Scientist: The target is a C_GCAxxG_C_C family protein from Slackia.
Target sequence: MVEQQDAVIQQLIERALALHARNFNCAQCVACTLAPLVEASEDSTFRLMEGFGSGMGCKTETCGAVAGAVAMLGAANSFGPANPTSKQATYALSAECVRRFRKVHGTTECRAIRGTDAPGPLPVCDDCIADCVRIGAEIIFERQAQIEQ
Starting binder sequence: MTAEQRRLIRYIEESKEKIARLQRKAAKIERQMAEVASSKDAGSKEGKAEYQRLMDRLIQVRQKIRTNKGVLAILQEMLANA

Structure prediction before any mutation:
């Protein structure tokens, strides 16, 4: 079970980095890569997440990779609009994602992670993409294990 | 056949077995919901609460089925490219 999950996660990381090389932003890379795990449409996910890239467009806000993972944790866990009762459980997953990310990177702020001087696209985002794919998938899989115990 | 291909085939079989187990669990919950809905207590506060508890559980099991179907598709693509 852990070996299967690790193989899947490694494949997802490779796919996410390939998307980044194809000009997907950090949020699109993470969210579109995780989308098959929650039956989300790639096209809809791409369009919805576009505005979260580059620290929500202004470089100072939340890292797009974190936003992408959090969005897909919502898709994985939400009971939907007909049963709007799941938000506290979803917030717990989002908070866990943020905590794990901060443990590795110290902050979720795009500008602080990048440093302040680089114009244009930054390769440092590849580490953030890989970490958020791993964290997002691990949290989704950890919820799977709860049923089987 | 390579070692990687053998490993992926094993993972695919494990994933299919997990999906089948989760589908049986969903079917059991659906039967329990039908029993609650047809009981003499179905309209009571307690009966409605039990129905909602089972519905919440069913939603969660269906979410896990979706995730495992996604994993299966990923493993199948990995095998095709192996």
Every structure we discuss, and every effect on binding, comes from a prediction model and not from a laboratory test. The first candidate changes four residues on the binder's helix 2 and helix 1: I59A, V61A, Q63R and K25H. In the parent sequence, I59 lies against the target's F79 and N83, Q63 hydrogen-bonds through its side chain to the backbone of N77 and S78, and V61 and K25 only graze I147. Is this binder improved by the four changes?

Colleague: It appears not; predicted binding worsens by a wide margin, so the parent sequence stays. A59 keeps F79 but loses N83. R63 loses the backbone hydrogen bonds and ends up against the target's R143. Two positive charges side by side probably repel, though the four changes came together and none can be blamed alone.

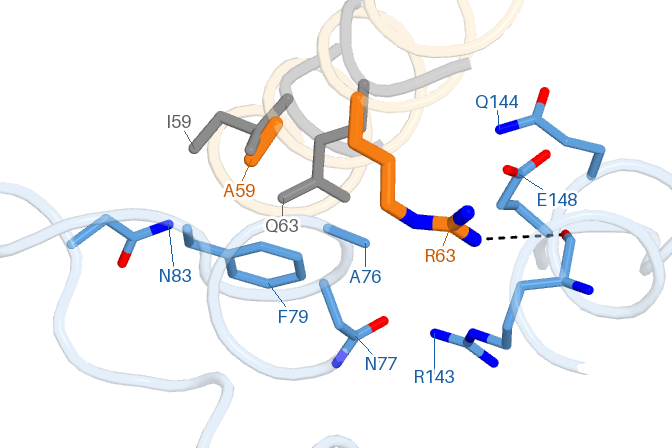
Close-up of Q63R and I59A near the target's N77, F79, N83 and R143, with old side chains in gray, new ones in orange and the target's residues in blue. The close-ups each come from a single predicted structure, whose polar contacts are dashed; some don't hold up in repeat predictions, and the text doesn't count them.

Scientist: Next, I74H, L75M, R57M and L22I. Near the end of helix 2, I74 packs against the target's V8 and L12, and L75 against Q4 and V8. R57 rests on I147, while L22 on helix 1 has no steady contact. Imagine a version of this binder that differs from the parent sequence only by these changes. How would its affinity for the target compare?

Colleague: Much lower, by prediction, and the parent sequence is kept. H74 gains a hydrogen bond to the target's Q11 and still touches L12, but leaves V8. M75 holds the same two neighbors as before, and M57 loses I147. A likely contributor is the polar histidine replacing a greasy side chain in a greasy spot.

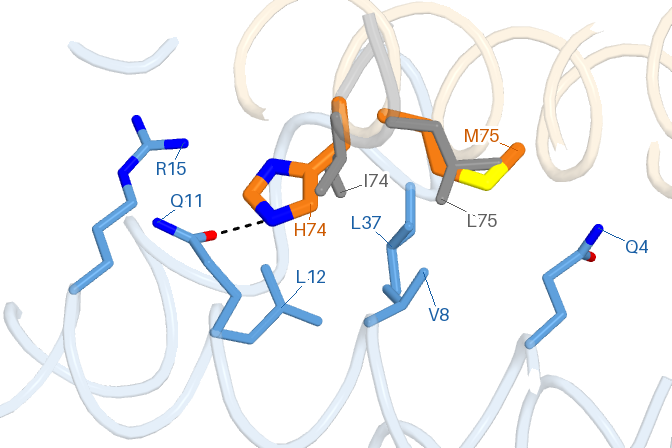
Close-up of I74H and L75M beside the target's Q4, V8, Q11 and L12.

Scientist: Now a pair on helix 1: K18S and K25F. K18 forms a salt bridge with the target's E148, and K25 just brushes I147. What do they do to the strength of the complex?

Colleague: Nothing notable, according to the model, so the parent sequence is unchanged. S18 gives up the salt bridge and only skims the target's M1, and F25 finds no steady partner. The binder's R21 still pairs with E148, which may be why losing K18's charge costs so little.

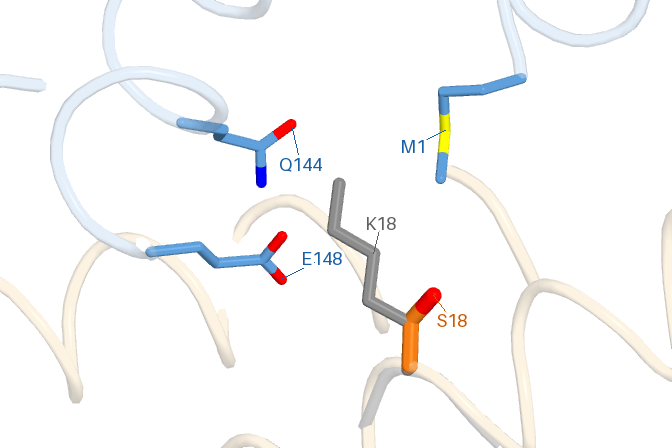
Close-up of K18S near the target's M1, Q144 and E148.

Scientist: The next candidate combines Y11H, L75Y, K25Y and R57I. Y11, on helix 1, packs on the target's E3 and Q4, and its backbone hydrogen-bonds to Q4. L75 packs on Q4 and V8, R57 on I147, and K25 hardly meets I147. Gain, loss or no change?

Colleague: A predicted loss, and the parent sequence stands. H11 now hydrogen-bonds to Q4 but no longer covers E3. Y75 bonds to the backbone of Q4 and keeps V8. Positions 25 and 57 end up without steady contacts. Histidine's smaller, more polar ring may cover this patch less well than tyrosine, but the mixture hides each share.

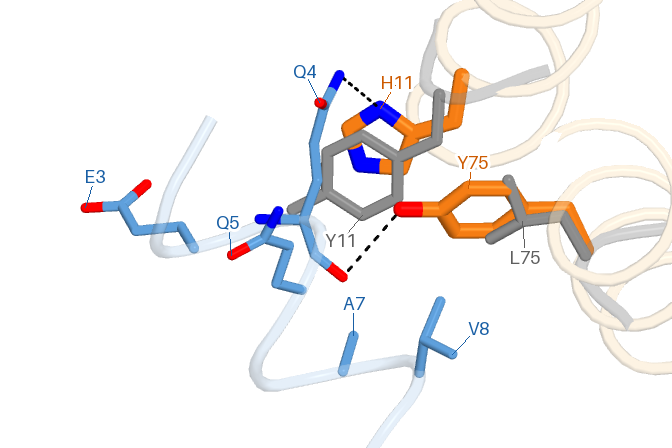
Close-up of Y11H and L75Y around the target's E3, Q4 and V8.

Scientist: Then Q63V with M78L, both on helix 2. Q63 makes those side-chain hydrogen bonds to the backbone of N77 and S78, and M78 sits against the target's A7 and Q11. Is this binder improved by the pair?

Colleague: It appears not; the computed binding is far worse, and the parent sequence remains. V63 merely skims A76 and Q144, and L78 keeps Q11 but drops A7. Valine's side chain cannot hydrogen-bond, so the exposed backbone at N77 and S78 probably goes unsatisfied. M78L may share the blame.

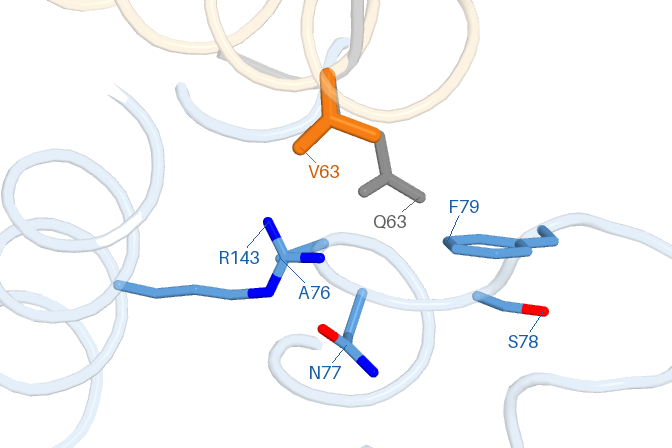
Close-up of Q63V beside the target's A76, N77 and S78.

Scientist: Here is R57L plus V61A. R57 packs on the target's I147, and V61 slightly touches the same residue. Imagine the parent sequence with only these two changes. How would its affinity compare?

Colleague: Comparable, the prediction says, so the parent sequence carries on. Neither L57 nor A61 keeps a steady contact with the target. Contact with I147 from these two positions seems to add little here.

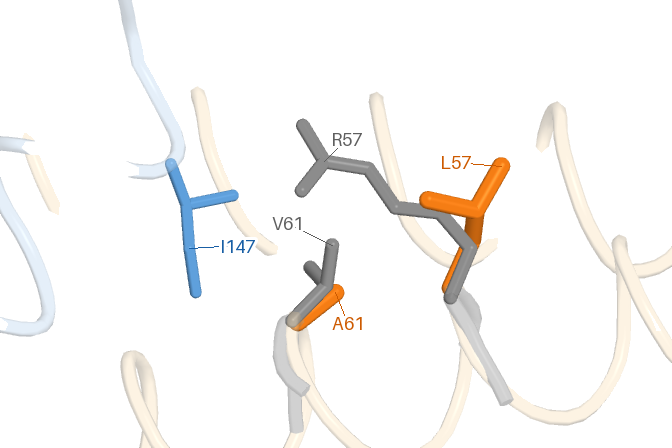
Close-up of R57L and V61A near the target's I147.

Scientist: Next come K64W and L22N. K64, on helix 2, bonds through its side chain to the backbone of the target's R143 and packs on Q144 and I147. L22 has no steady contact. What do these changes do to the strength of the complex?

Colleague: Nothing notable in the model, and the parent sequence holds. W64 loses the hydrogen bond but spreads over Q144, I147 and E148, and N22 lightly meets E148. The wider aromatic surface may simply make up for the lost bond.

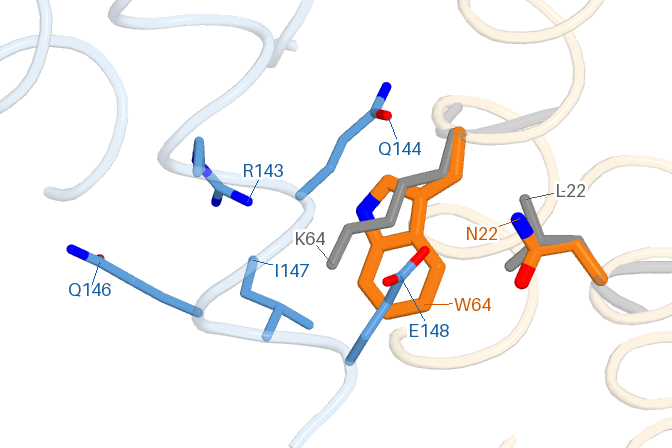
Close-up of K64W and L22N near the target's R143, Q144, I147 and E148.

Scientist: Four changes now: Y11F, D56N, Q63N and K64H. Y11 covers the target's E3 and Q4, D56 packs on F79, Q63 holds the backbone of N77 and S78, and K64 holds the backbone of R143. Gain, loss or no change?

Colleague: A predicted gain, so this candidate becomes the parent sequence. F11 keeps all of Y11's contacts, including the backbone hydrogen bond. N56 stays on F79 and adds a hydrogen bond to N83. N63 bonds to the backbone of A76 and S78, and H64 packs on Q144 and E148. Elsewhere, R10 forms a salt bridge with E3. Losing a negative charge at 56 while gaining a bond there may help, but nothing separates the four.

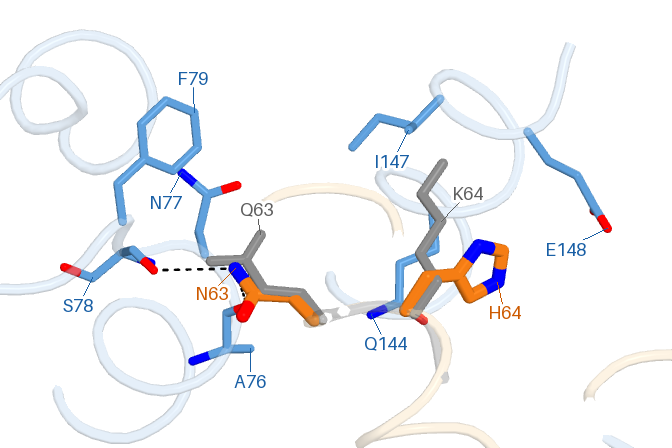
Close-up of Q63N and K64H beside the target's A76, S78, Q144 and E148.

Scientist: From that new parent sequence, I59D and M55L. I59 packs on the target's F79 and N83, and M55, one turn earlier on helix 2, slightly touches N83. Is this binder improved by them?

Colleague: It appears not; nothing much changes in the prediction, and the parent sequence stays. D59 still lies on F79 and now hydrogen-bonds to N83, while L55 packs on N83. The new polar bond plausibly offsets the lost greasy surface.

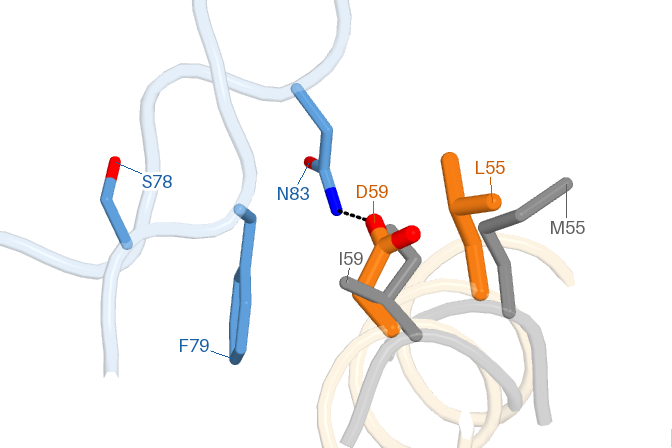
Close-up of I59D and M55L near the target's F79 and N83.

Scientist: Now F11H and M78Q. F11 packs on E3 and Q4 and has its backbone bond to Q4, while M78 packs on A7 and Q11. Imagine only those changes to the parent sequence. How would its affinity compare?

Colleague: Far lower, as predicted, so the parent sequence is retained. H11 keeps the backbone bond and Q4 but lets go of E3. Q78 hydrogen-bonds to Q11 and to the backbone of A7. The extra polar bonds do not rescue it, perhaps because both changes swap greasy surface for polar groups.

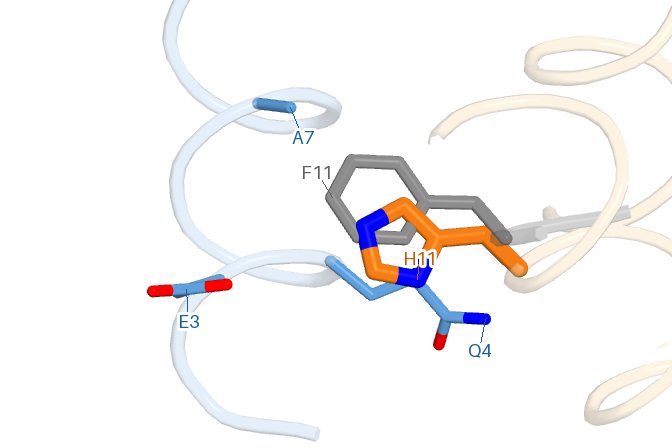
Close-up of F11H beside the target's E3, Q4 and A7.

Scientist: The next candidate has R66Q, G70K, E77K and L22F. R66 lies along the target's V38 and E39, G70 comes near P36 and L37, E77 forms a salt bridge with R15, and L22 scarcely meets E148. What do these do to the strength of the complex?

Colleague: They weaken it greatly in the model, and the parent sequence is kept. Q66 holds only E39, K70 packs on P36, F22 reaches Q144 and E148, and K77 has no steady contact. I59 also loses F79 and N83. Reversing the charge opposite R15 is a likely cost, but four changes are tangled together.

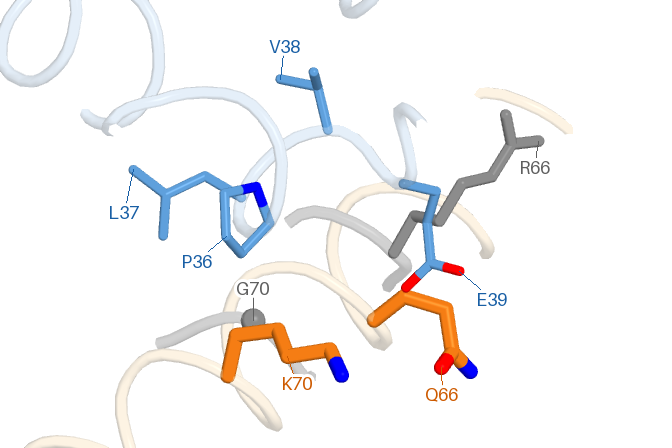
Close-up of R66Q and G70K along the target's P36, L37, V38 and E39.

Scientist: Then E14M, N56S, H64F and R66K. E14, on helix 1, grazes M1 and Q4. N56 packs on F79 and bonds to N83, H64 packs on Q144 and E148, and R66 on V38 and E39. Gain, loss or no change?

Colleague: No real change is predicted, so the parent sequence remains. M14 packs on M1, S56 keeps F79 without the bond to N83, F64 covers Q144 and I147, and K66 keeps E39. Lysine preserves the positive charge facing E39, which may be what matters at 66.

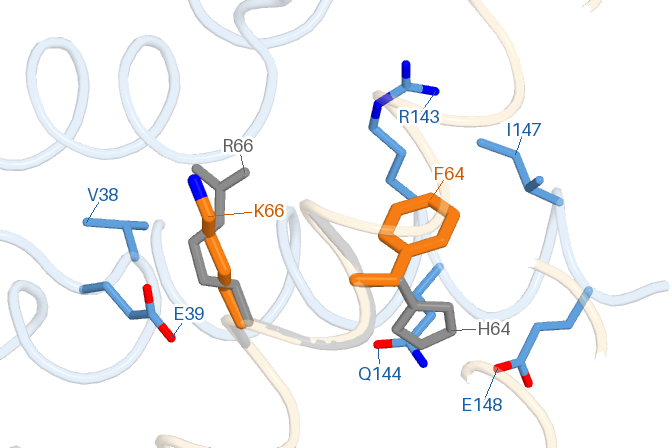
Close-up of R66K and H64F near the target's V38, E39, Q144 and I147.

Scientist: Another four: F11Y, H64A, R66K and I74L. F11 covers E3 and Q4, H64 covers Q144 and E148, R66 covers V38 and E39, and I74 covers V8 and L12. Is this binder improved?

Colleague: It appears not; the computed binding is roughly unchanged, and so is the parent sequence. Y11 repeats F11's contacts, A64 keeps Q144, and K66 keeps E39. L74 touches V8, Q11, L12 and R15. Each of the larger contacts is replaced by similar chemistry, which fits the flat result.

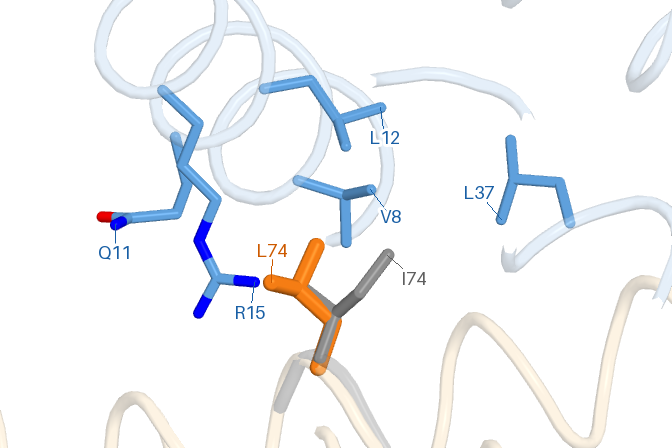
Close-up of I74L among the target's V8, Q11, L12 and R15.

Scientist: Now F11D, Q60E, K69R and K28R. F11's contacts are as before. Q60 packs on F79 and I147, K69 only nears E39, and K28 touches nothing steadily. Imagine the parent sequence with just these. How would its affinity compare?

Colleague: Lower, by prediction, and the parent sequence stands. E60 gains a salt bridge with R143 and R69 gains one with E39, while R28 stays idle. D11, however, loses E3, and R10's salt bridge with E3 goes too. Aspartate offers less surface than phenylalanine and carries the same charge as E3, a plausible reason the new salt bridges don't pay off.

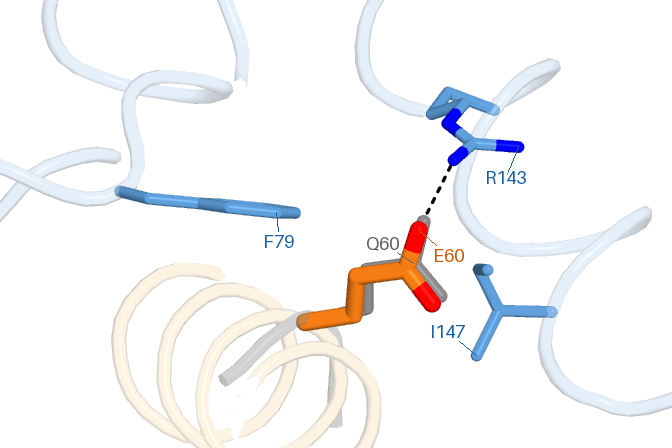
Close-up of Q60E beside the target's F79, R143 and I147.

Scientist: F11D returns with different company: S15V, K18L and N56D. S15 lightly touches Q4, K18 packs on M1 and pairs with E148, and N56 packs on F79 and bonds to N83. What do these do to the strength of the complex?

Colleague: They weaken it, the model suggests, so the parent sequence stays. D11 keeps only Q4, without the backbone bond. V15 is no closer than serine was, L18 loses the salt bridge, and D56 loses the bond to N83. F11D now sits in two weaker candidates, which points toward it without proving it.

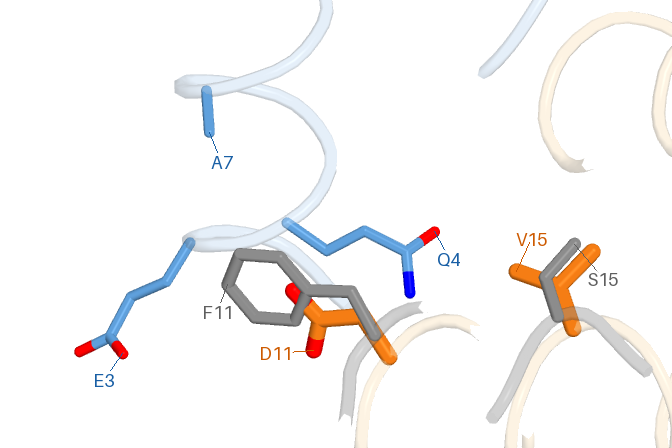
Close-up of F11D and S15V near the target's E3, Q4 and A7.

Scientist: Two on helix 2: V71W and Q60M. V71 packs on the target's F141, and Q60 on F79 and I147. Gain, loss or no change?

Colleague: A loss, in the prediction, and the parent sequence is kept. W71 touches far more: Q5, V8, L37 and F141, plus a hydrogen bond to Q4. M60 adds Q149. Yet F11's backbone bond to Q4 and R57's bond to the backbone of I147 both vanish. Tryptophan's bulk may disturb its neighbors, so more contact isn't automatically better.

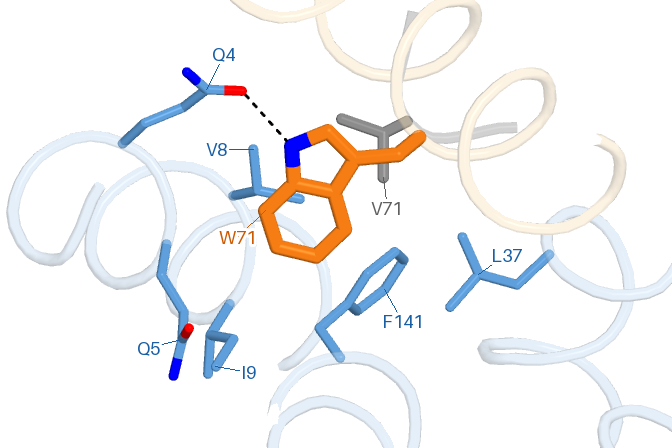
Close-up of V71W among the target's Q4, Q5, V8, L37 and F141.

Scientist: Next, M55L and N68M. M55 slightly touches N83, and N68, midway along the helix 2 face, slightly touches Q144. Is this binder improved by the pair?

Colleague: It appears so in the model, and this candidate becomes the parent sequence. The contacts don't explain it well, though. L55 still only brushes N83, and M68 only brushes Q4. S15 gains a hydrogen bond to Q4, while R21 loses its salt bridge with E148. M55L made no difference alongside I59D, but neither change has been tried alone.

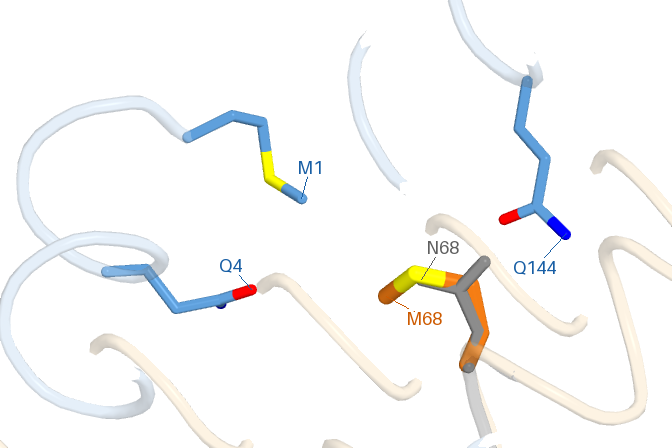
Close-up of N68M near the target's M1, Q4 and Q144.

Scientist: On helix 1 of this parent sequence, R10L and E14Y. R10 forms the salt bridge with E3, and E14 scarcely reaches Q4. Imagine only these two changes. How would its affinity compare?

Colleague: Comparable, as modelled, so the parent sequence carries on. L10 has no steady contact, while Y14 packs on M1, and F11 reaches M1 but leaves A7. New surface on M1 may balance the lost salt bridge.

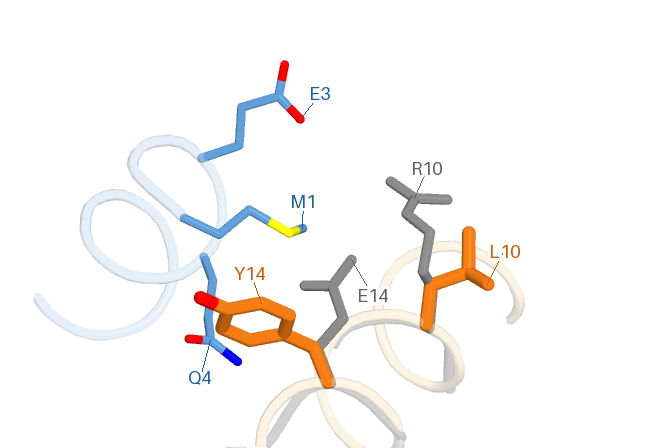
Close-up of E14Y and R10L near the target's M1, E3 and Q4.

Scientist: And N56H with H64M? N56 packs on F79 and bonds to N83, and H64 packs on Q144 and E148. What do they do to the strength of the complex?

Colleague: Nothing notable is predicted, and the parent sequence stays. H56 keeps F79 and bonds to T85 instead of N83, and M64 covers Q144, I147 and E148. Both positions swap one reasonable set of contacts for another.

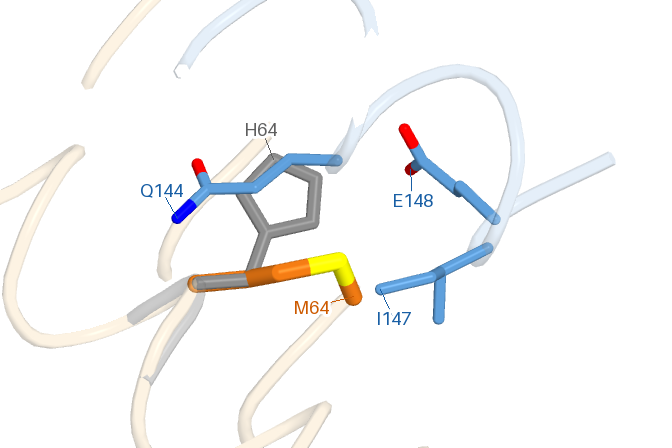
Close-up of H64M beside the target's Q144, I147 and E148.

Scientist: Which sequence ends up best?

Colleague: The one carrying Y11F, D56N, Q63N and K64H, then M55L and N68M. It is predicted to bind better than the starting design.
Final binder sequence: MTAEQRRLIRFIEESKEKIARLQRKAAKIERQMAEVASSKDAGSKEGKAEYQRLLNRLIQVRNHIRTMKGVLAILQEMLANA

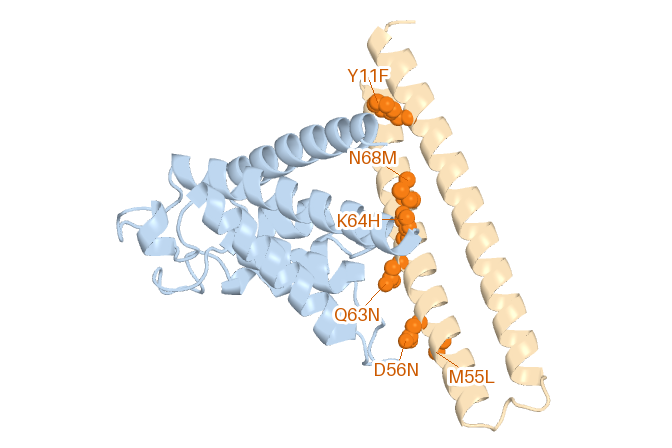
The whole final complex, with the target in pale blue, the binder in pale orange and the side chains that differ from the start as orange spheres.

Scientist: So what does this target want from a binder?

Colleague: The predictions favor a mostly helix 2 interface, with helix 1 helping at one end. At 11, they favor a flat aromatic, F or Y, over E3 and Q4; H and D appear only in weaker candidates, always with other changes. At 63, they favor a short polar side chain, N or Q, that bonds to the backbone around A76 to S78; R and V both sit in much weaker ones.

Scientist: And the greasy stretch?

Colleague: Keep 74 aliphatic, I or L, against V8 and L12, and avoid H. V71 suits F141 better than W seems to, and L75 and M78 look worth keeping, though their replacements were never tested alone. Charge matters too: keep R or K at 66 near E39, and E77 opposite R15. Q60 is also safer left as it is. T67, never changed, bonds to the backbone of L37 and looks like a sound anchor.

Scientist: Where is there freedom?

Colleague: At 64, where W, H, F, A and M all appear without a predicted loss. Position 56 accepts N, S or H, and single salt bridges at 10 or 18 seem expendable in some settings. The broad lesson is to match the local chemistry first, because added contacts or hydrogen bonds alone often fail to improve the prediction.